Client: An aspartate on one of the target's helices meets both CDR1 and CDR2 of my starting nanobody. The target is a bacterial polymerase nucleotidyl transferase domain-containing protein.

Target sequence: MATSSTLDTVQIELPLAAIAALCRKYGVEELAIFGSALRDDFRPSSDVDFLVVFTNDDYGPWMSKLIDLEAELSDLLQRKVDLISKRGVEQSRNWIKRKNILQAAKVIYES

Starting nanobody, the binder: EVQLVESGGGLVQAGGSLRLSCAASGFTVSKYAMTWYRQAPGKEREWVAAIFKSGSTLYADSVKGRFTISRDNSKNTVYLQMNSLKPEDTAVYYCNVYLRYGYDPTERYWGQGTQVTVSS

This is the structural model for those sequences.
């Protein structure tokens, strides 16, 4: 069971039950928050960044799960959401980007 | 001024149905995600259902298949149709919207709630 201490650094109030239901709707295995939402420089206009893993890496036809989940998270949180494939970050040849993102990310949903 | 007014609650026998309404003013319901929450005595408020701008809907596992969220944009009103009610559904039901615009430190708006009581 994830503890509340995992979310203590998150600078935005998250409706975790609704987010979990969205993740189940779209077949998400893991959702993690990263970026400025975890830092002191987070602003009311800041985007919210998430890493996503879909069960069996199934993004749906034409990436439709990614696109639709991103839109619904943005609607739920009333701000721009960038939903990024964790698998894509893990496979990036840019080792600095890979390290910084993956080490900072905080998991908020696991199936 | 943003206002949410819930109605339609009442006393109903287990297995019965109720339809809750959330009349909104000060914003357009079709432009934002609208949600229902409920709170039973001595318990934390729990999320029940959402309807998104797109019209897509989402439900908590405890109500899926029994409750339906909908909206009527001409009346600026969101509904929660509750079927096959159980005593566990007894709670005050609140509608809620998250408006991030403006300088108010609380970005969420709640109605006053409507009581639903399901007798066994």
């Amino acid at each position: 069971m994830a503890t509340s201490s995992t979310l203590d650094t998150v600078q935005i109030e998250l409706p975790l039950a609704a987010i979990a239901a969205l993740c189940r709707k779209y077949g998400v295995e893991e959702l993690a928050i990263f970026g400025s939402a975890l830092r002191d420089d987070f602003r009311p206009s800041s985007d919210v960044d998430f890493l996503v893993v879909f069960t069996n890496d199934d993004y749906g036809p034409w990436m439709s799960k990614l696109i639709d989940l991103e839109a619904e998270l943005s609607d739920l949180l009333q701000r721009k959401v960038d939903l990024i494939s964790k698998r894509g970050v893990e496979q990036s040849r840019n080792w600095i980007k890979r390290k910084n993102i993956l080490q900072a990310a905080k998991v908020i949903y696991e199936s | 001024e943003v206002q949410l007014v819930e109605s339609g609650g009442g006393l109903v026998q287990a297995g019965g149905s109720l339809r809750l309404s959330c009349a909104a003013s000060g914003f357009t319901v079709s432009k934002y995600a609208m949600t229902w929450y409920r709170q039973a005595p001595g318990k934390e408020r729990e999320w029940v259902a959402a309807i998104f701008k797109s019209g897509s809907t989402l439900y908590a596992d405890s109500v899926k298949g029994r409750f339906t969220i909908s909206r009527d944009n001409s009346k600026n009103t969101v509904y929660l149709q509750m079927n096959s009610l159980k005593p566990e559904d007894t709670a005050v039901y609140y509608c809620n919207v998250y408006l991030r615009y403006g300088y108010d430190p609380t970005e969420r708006y709640w109605g006053q709630g409507t009581q639903v009581t399901v007798s066994s």

What surrounds that aspartate?

Consultant: All structures and binding outcomes here are computed, not measured. Numbering runs sequentially along each chain, without an antibody scheme.

The aspartate is target D75, which touches binder A33 and K53 and hydrogen bonds to their backbone. Nearby, binder F52, L58 and W47 cover a largely nonpolar helical surface that includes target A17, A18, A21 and L22. Binder S56 hydrogen bonds to target K25 and E72, and binder D61 forms a salt bridge with target R24. On the loop side, binder Y32, Y98 and R100 gather around target Q78, while binder R108 pairs with target E13.

Client: What does the edit F52->V in the binder's CDR2 do?

Consultant: It is predicted to diminish binding sharply. F52 lies against target L22, E72 and D75, whereas the valine variant has no reliable placement. Valine is also hydrophobic, but probably too short to span the surface that the ring covers.

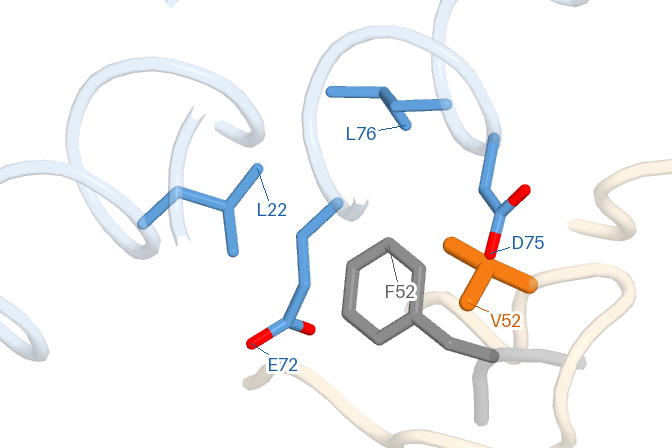
Binder edit F52->V near target L22, E72, D75 and L76, with the old side chain gray, the new one orange and target residues blue. In every panel, a dashed line is a polar contact in that particular model; the text counts only contacts that most of the models share.

Client: And S54->P, in the same loop?

Consultant: The modelled interaction gets much weaker. Binder S54 only grazes target E72, yet with proline the complex cannot be placed with confidence. So faint a contact explains little. Proline restricts the backbone and removes its amide hydrogen, which may distort the loop carrying F52 and K53.

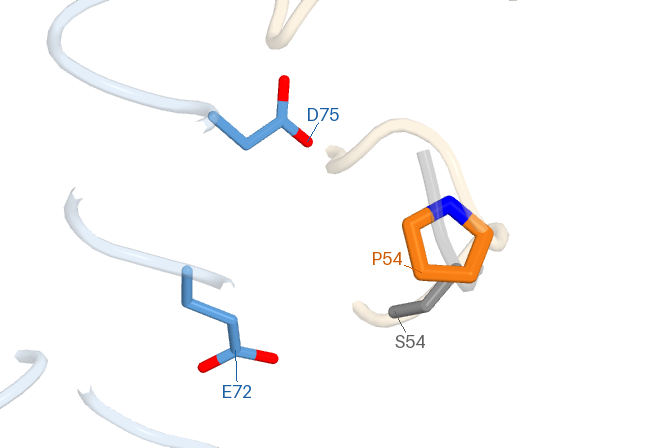
Binder edit S54->P beside target E72 and D75.

Client: How does the combination Y32->W/L58->F/R108->I fare?

Consultant: Predicted binding falls steeply, and no dependable pose emerges. Beforehand, binder Y32 touches target Q78, L58 rests on target A21, L22 and K25, and R108 pairs with target E13. Larger rings could crowd their neighbours, and isoleucine cannot form a salt bridge, but the blame cannot be assigned to any one edit.

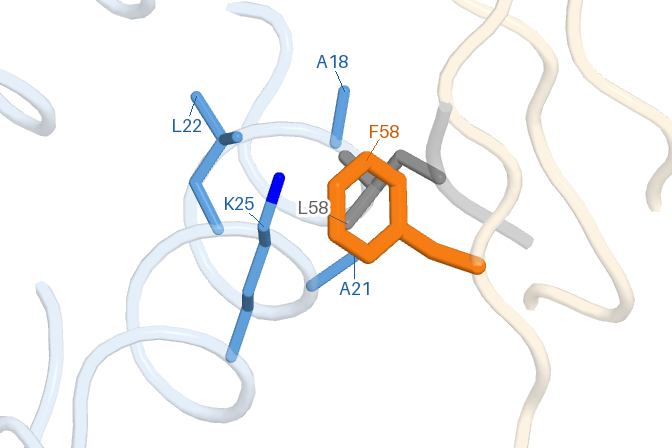
Binder edit L58->F among target A18, A21, L22 and K25.

Client: What about Y98->K in CDR3?

Consultant: That is predicted to boost binding. The tyrosine contacts target Q78, while the lysine reaches both L77 and Q78. A slender, flexible chain may fit this junction of helix and loop more easily than a ring. K98 is carried forward in the best design so far.

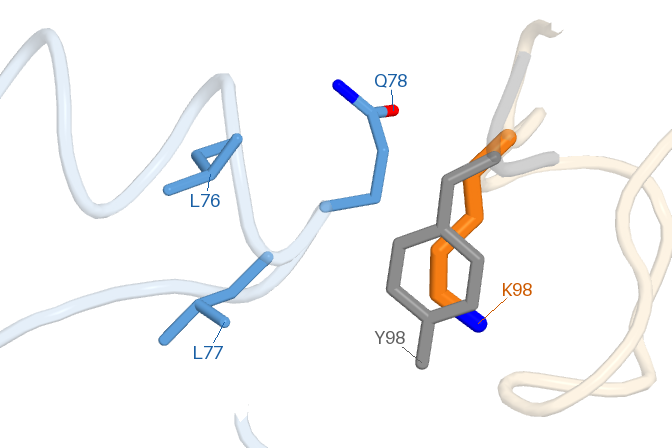
Binder edit Y98->K next to target L76, L77 and Q78.

Client: Suppose that design takes Y32->N in CDR1.

Consultant: The modelled interaction weakens. Binder Y32 leans on target Q78, but the shorter asparagine only brushes D75 and Q78. It probably gives up the ring's contact surface with little in return, and Y32 stays.

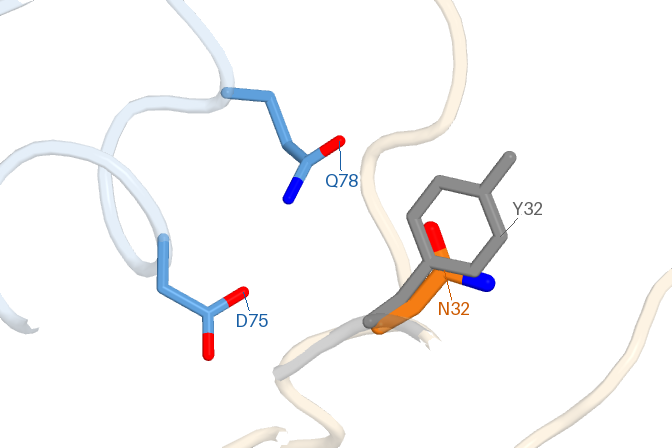
Binder edit Y32->N near target D75 and Q78.

Client: What comes of A33->P/F52->Y/K53->T?

Consultant: Together they are predicted to diminish binding, and the nanobody sits differently. In the best design so far, binder A33 and K53 hold target D75 through their backbone, and F52 covers target L22, E72, D75 and L76. In the variant, P33 meets target I67, Y52 lies on A71 and hydrogen bonds to S74, and T53 skims I67 and D68. Proline has no amide hydrogen to offer D75, which might contribute, though the edits are not separated.

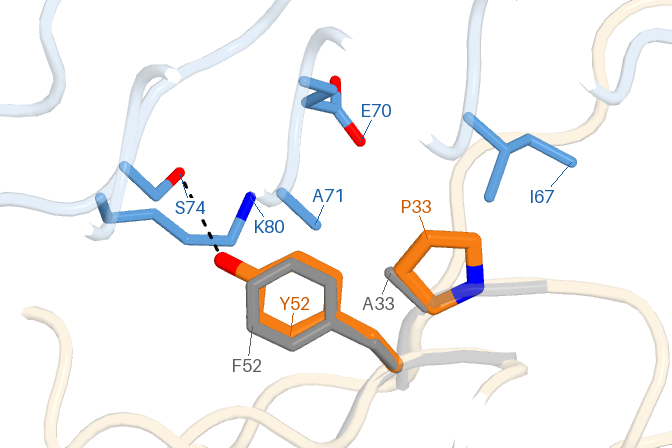
Binder edits F52->Y and A33->P, with the old binder laid onto the new pose near target I67, E70, A71, S74 and K80.

Client: With target E72 and D75 so close, what does F52->R do?

Consultant: It is predicted to diminish binding greatly, leaving no trustworthy pose. Arginine could in principle pair with those acids, but the phenylalanine also covers target L22 and L76. I infer that this spot favors a broad nonpolar face over a complementary charge.

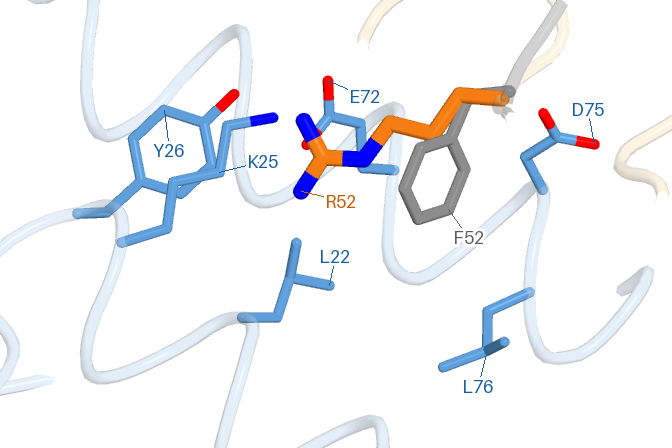
Binder edit F52->R, laid onto the earlier design's pose among target L22, K25, Y26, E72, D75 and L76.

Client: And if binder K98 changes, with K98->Q?

Consultant: Predicted binding is about the same. The lysine's contact with target L77 and Q78 gives way to light touches on L76, L77 and Q78. A positive charge therefore seems dispensable at this stage, and the earlier gain may owe more to replacing the ring with a flexible chain. K98 remains.

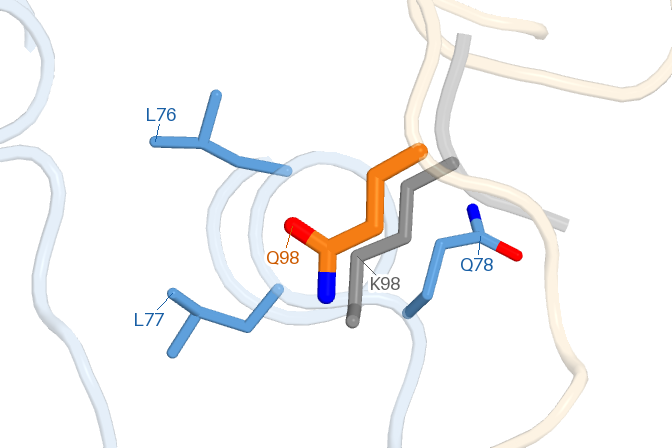
Binder edit K98->Q beside target L76, L77 and Q78.

Client: What happens with K53->S?

Consultant: The modelled interaction is essentially unchanged. Serine keeps the backbone hydrogen bond to target D75 and replaces the lysine's packing with a side-chain hydrogen bond. Binder G102 also gains a backbone hydrogen bond to target R79. The shared backbone bond may matter more than either side chain, and K53 is kept.

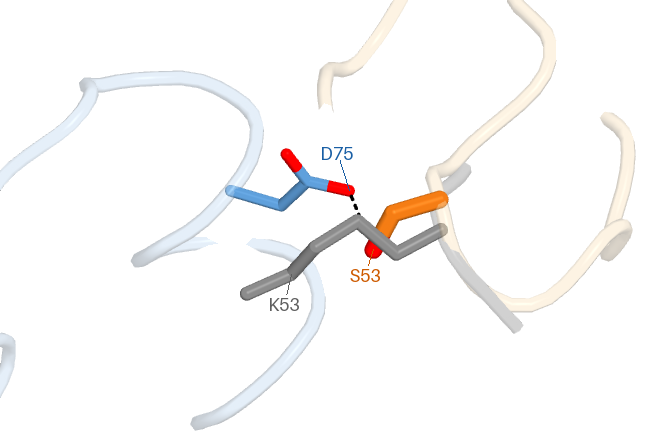
Binder edit K53->S at target D75.

Client: How about reversing a CDR3 charge with D104->R?

Consultant: The modelled interaction gets stronger. Neither residue makes lasting contact with the target, and binder K98 even loses its contact with target L77, so the contacts do not explain the gain. Longer-range electrostatics or a change in loop shape is possible. R104 joins K98 in the best design so far.

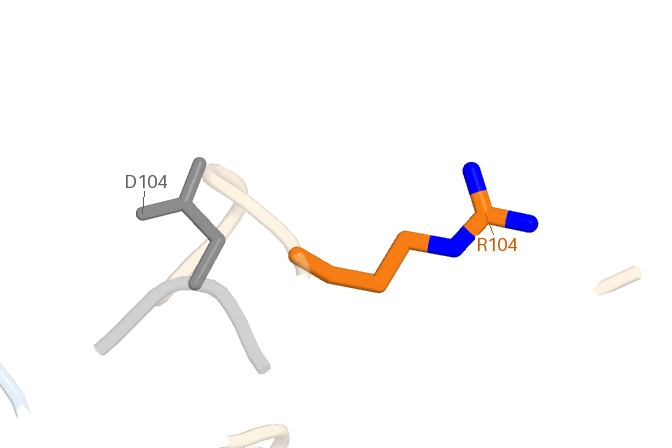
Binder edit D104->R, with no target residue close enough to be drawn.

Client: What does Y32->N do now that R104 is present?

Consultant: Here it is predicted to diminish binding severely. Again the ring's contact with target Q78 becomes a faint touch on D75 and Q78, and this time binder R100 loses its packing against Q78 too. The tyrosine may help support that part of the interface, so the design is left as it is.

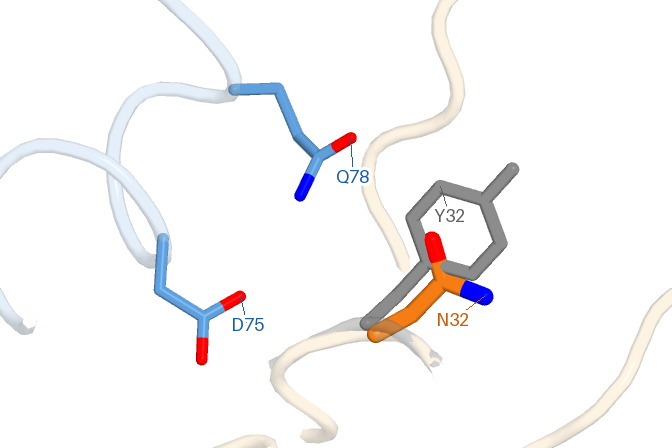
Binder edit Y32->N close to target D75 and Q78.

Client: And Y32->N/G102->S/T106->P together?

Consultant: This set is predicted to boost binding. Binder N32 still only brushes target D75 and Q78, and position 102 stays clear of steady contact. But P106 settles against target Q78 and R79, where threonine had no lasting hold. Binder K98 gains a salt bridge to target E13, and R100 a backbone hydrogen bond to Q78.

Proline may stiffen CDR3 into a shape that makes up for the missing tyrosine, although this trial cannot divide the credit. All three edits enter the best design so far.

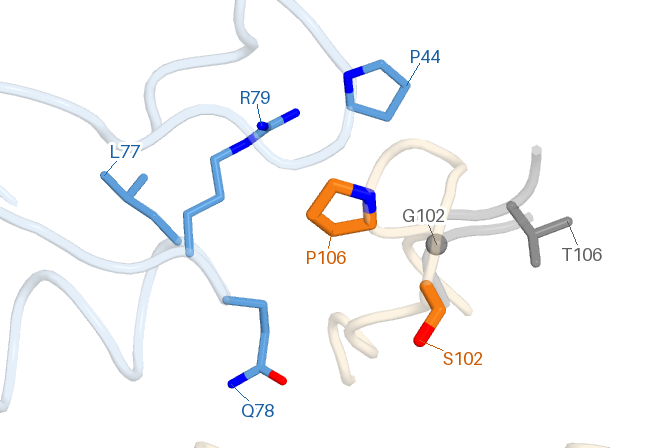
Binder edits T106->P and G102->S, with the old binder laid onto the new pose near target P44, L77, Q78 and R79.

Client: What is the effect of F52->L on that design?

Consultant: The modelled interaction becomes weaker. Leucine keeps contact with target E72 but gives up L22 and D75. Binder L58 also loses target K25, while S54 picks up a hydrogen bond to E72. As with valine, being hydrophobic appears insufficient without the ring's reach and flat shape.

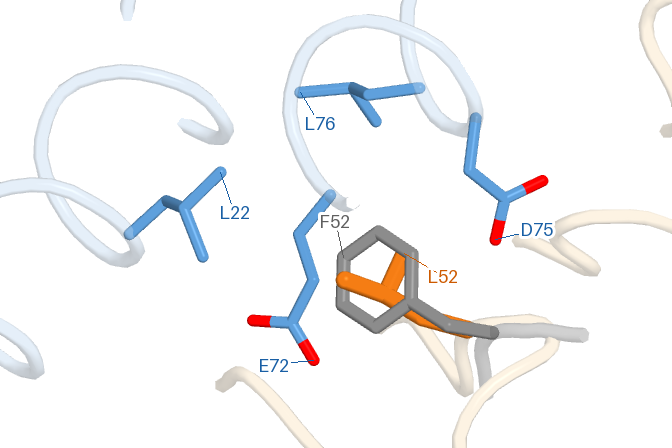
Binder edit F52->L among target L22, E72, D75 and L76.

Client: What if R104->D restores the original aspartate?

Consultant: The reversal is predicted to diminish binding. Either residue only grazes target P44, but with aspartate, binder R100 loses its backbone hydrogen bond to target Q78 and its contact with R79. Arginine is thus favored over aspartate in both backgrounds, perhaps through an indirect effect on CDR3.

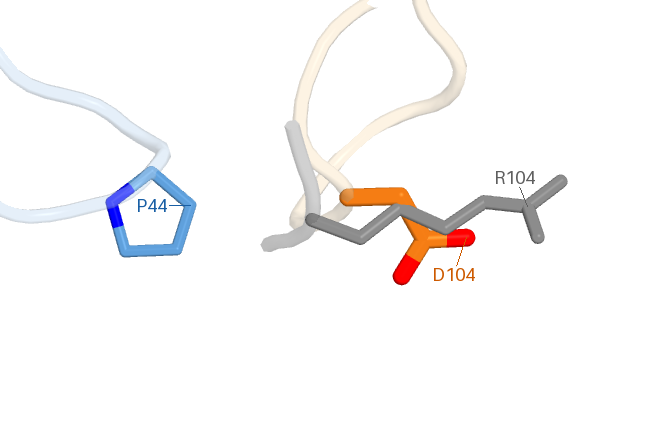
Binder edit R104->D near target P44.

Client: And P106->K?

Consultant: Predicted binding drops. The proline rests on target Q78 and R79, whereas lysine finds no stable partner. Binder R100 loses target R79, and binder P105 loses target P44. Binder K98 trades its salt bridge with target E13 for a hydrogen bond to the backbone of L77, and ends up near the like charge of R79. This suggests that proline both supplies contact and organizes the loop.

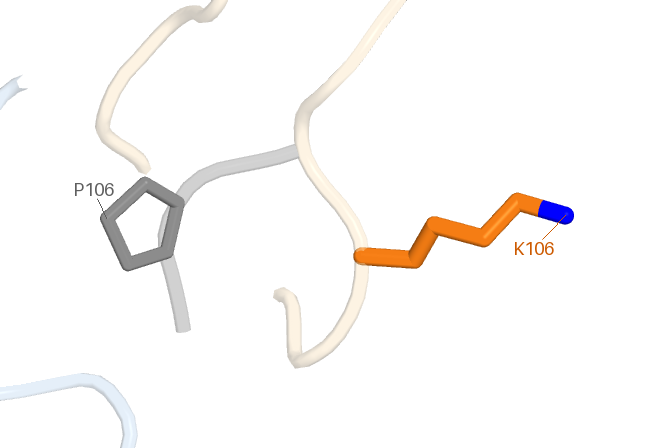
Binder edit P106->K, with the old binder laid onto the new pose and no target residue close enough to be drawn.

Client: What does S56->F do in CDR2?

Consultant: The modelled interaction gets far weaker, with no credible placement. The hydroxyl of binder S56 hydrogen bonds to target K25 and E72. Phenylalanine cannot make those bonds and is probably too bulky for this polar spot.

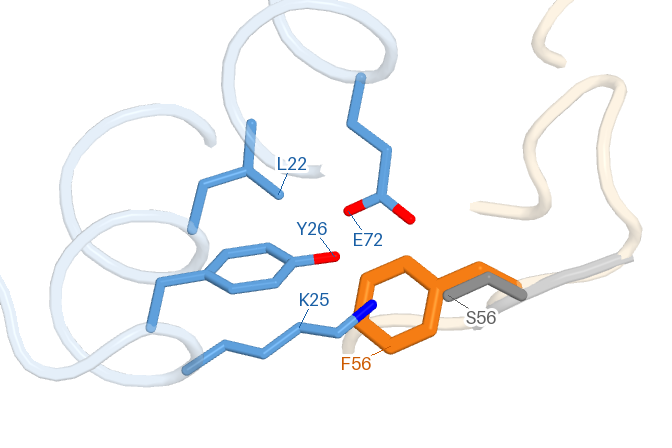
Binder edit S56->F, laid onto the earlier design's pose among target L22, K25, Y26 and E72.

Client: Which design comes out best overall?

Consultant: The one carrying Y32->N/Y98->K/G102->S/D104->R/T106->P. Its predicted binding is far stronger than that of the starting nanobody, and its interface is modelled with confidence.

Final sequence: EVQLVESGGGLVQAGGSLRLSCAASGFTVSKNAMTWYRQAPGKEREWVAAIFKSGSTLYADSVKGRFTISRDNSKNTVYLQMNSLKPEDTAVYYCNVKLRYSYRPPERYWGQGTQVTVSS

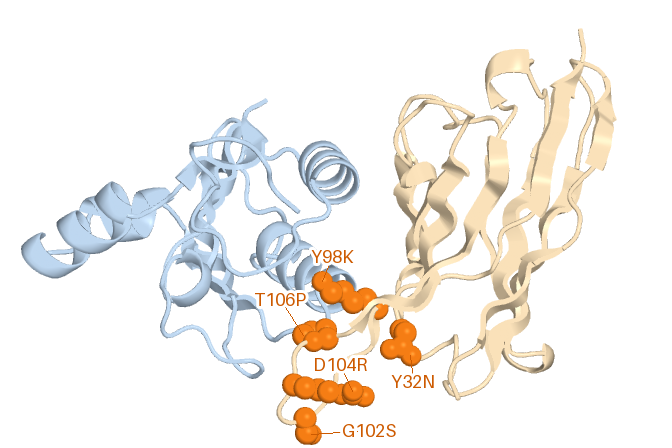
The whole final complex, with the target pale blue, the binder pale orange and side chains that differ from the start as orange spheres.

Client: So what does this target want from a binder?

Consultant: On the helices, the predictions favor phenylalanine at binder 52 against target L22, E72 and D75, and a small hydrogen-bonding serine at 56 for target K25 and E72. The backbone of binder 33 and 53 holds target D75, with lysine or serine acceptable at 53. Binder W47 and L58 supply nonpolar cover, and D61 and R108 pair with target R24 and E13, though none of these four is tested alone.

Around target Q78 and R79, the predictions favor a flexible chain such as lysine at binder 98, which can also reach target E13, along with arginine at 104 and proline at 106. Binder R100 contacts both of those loop residues.

They disfavor smaller or charged replacements for F52, proline at 54, a bulky ring at 56, aspartate at 104, lysine at 106, and asparagine at 32 without the accompanying CDR3 edits.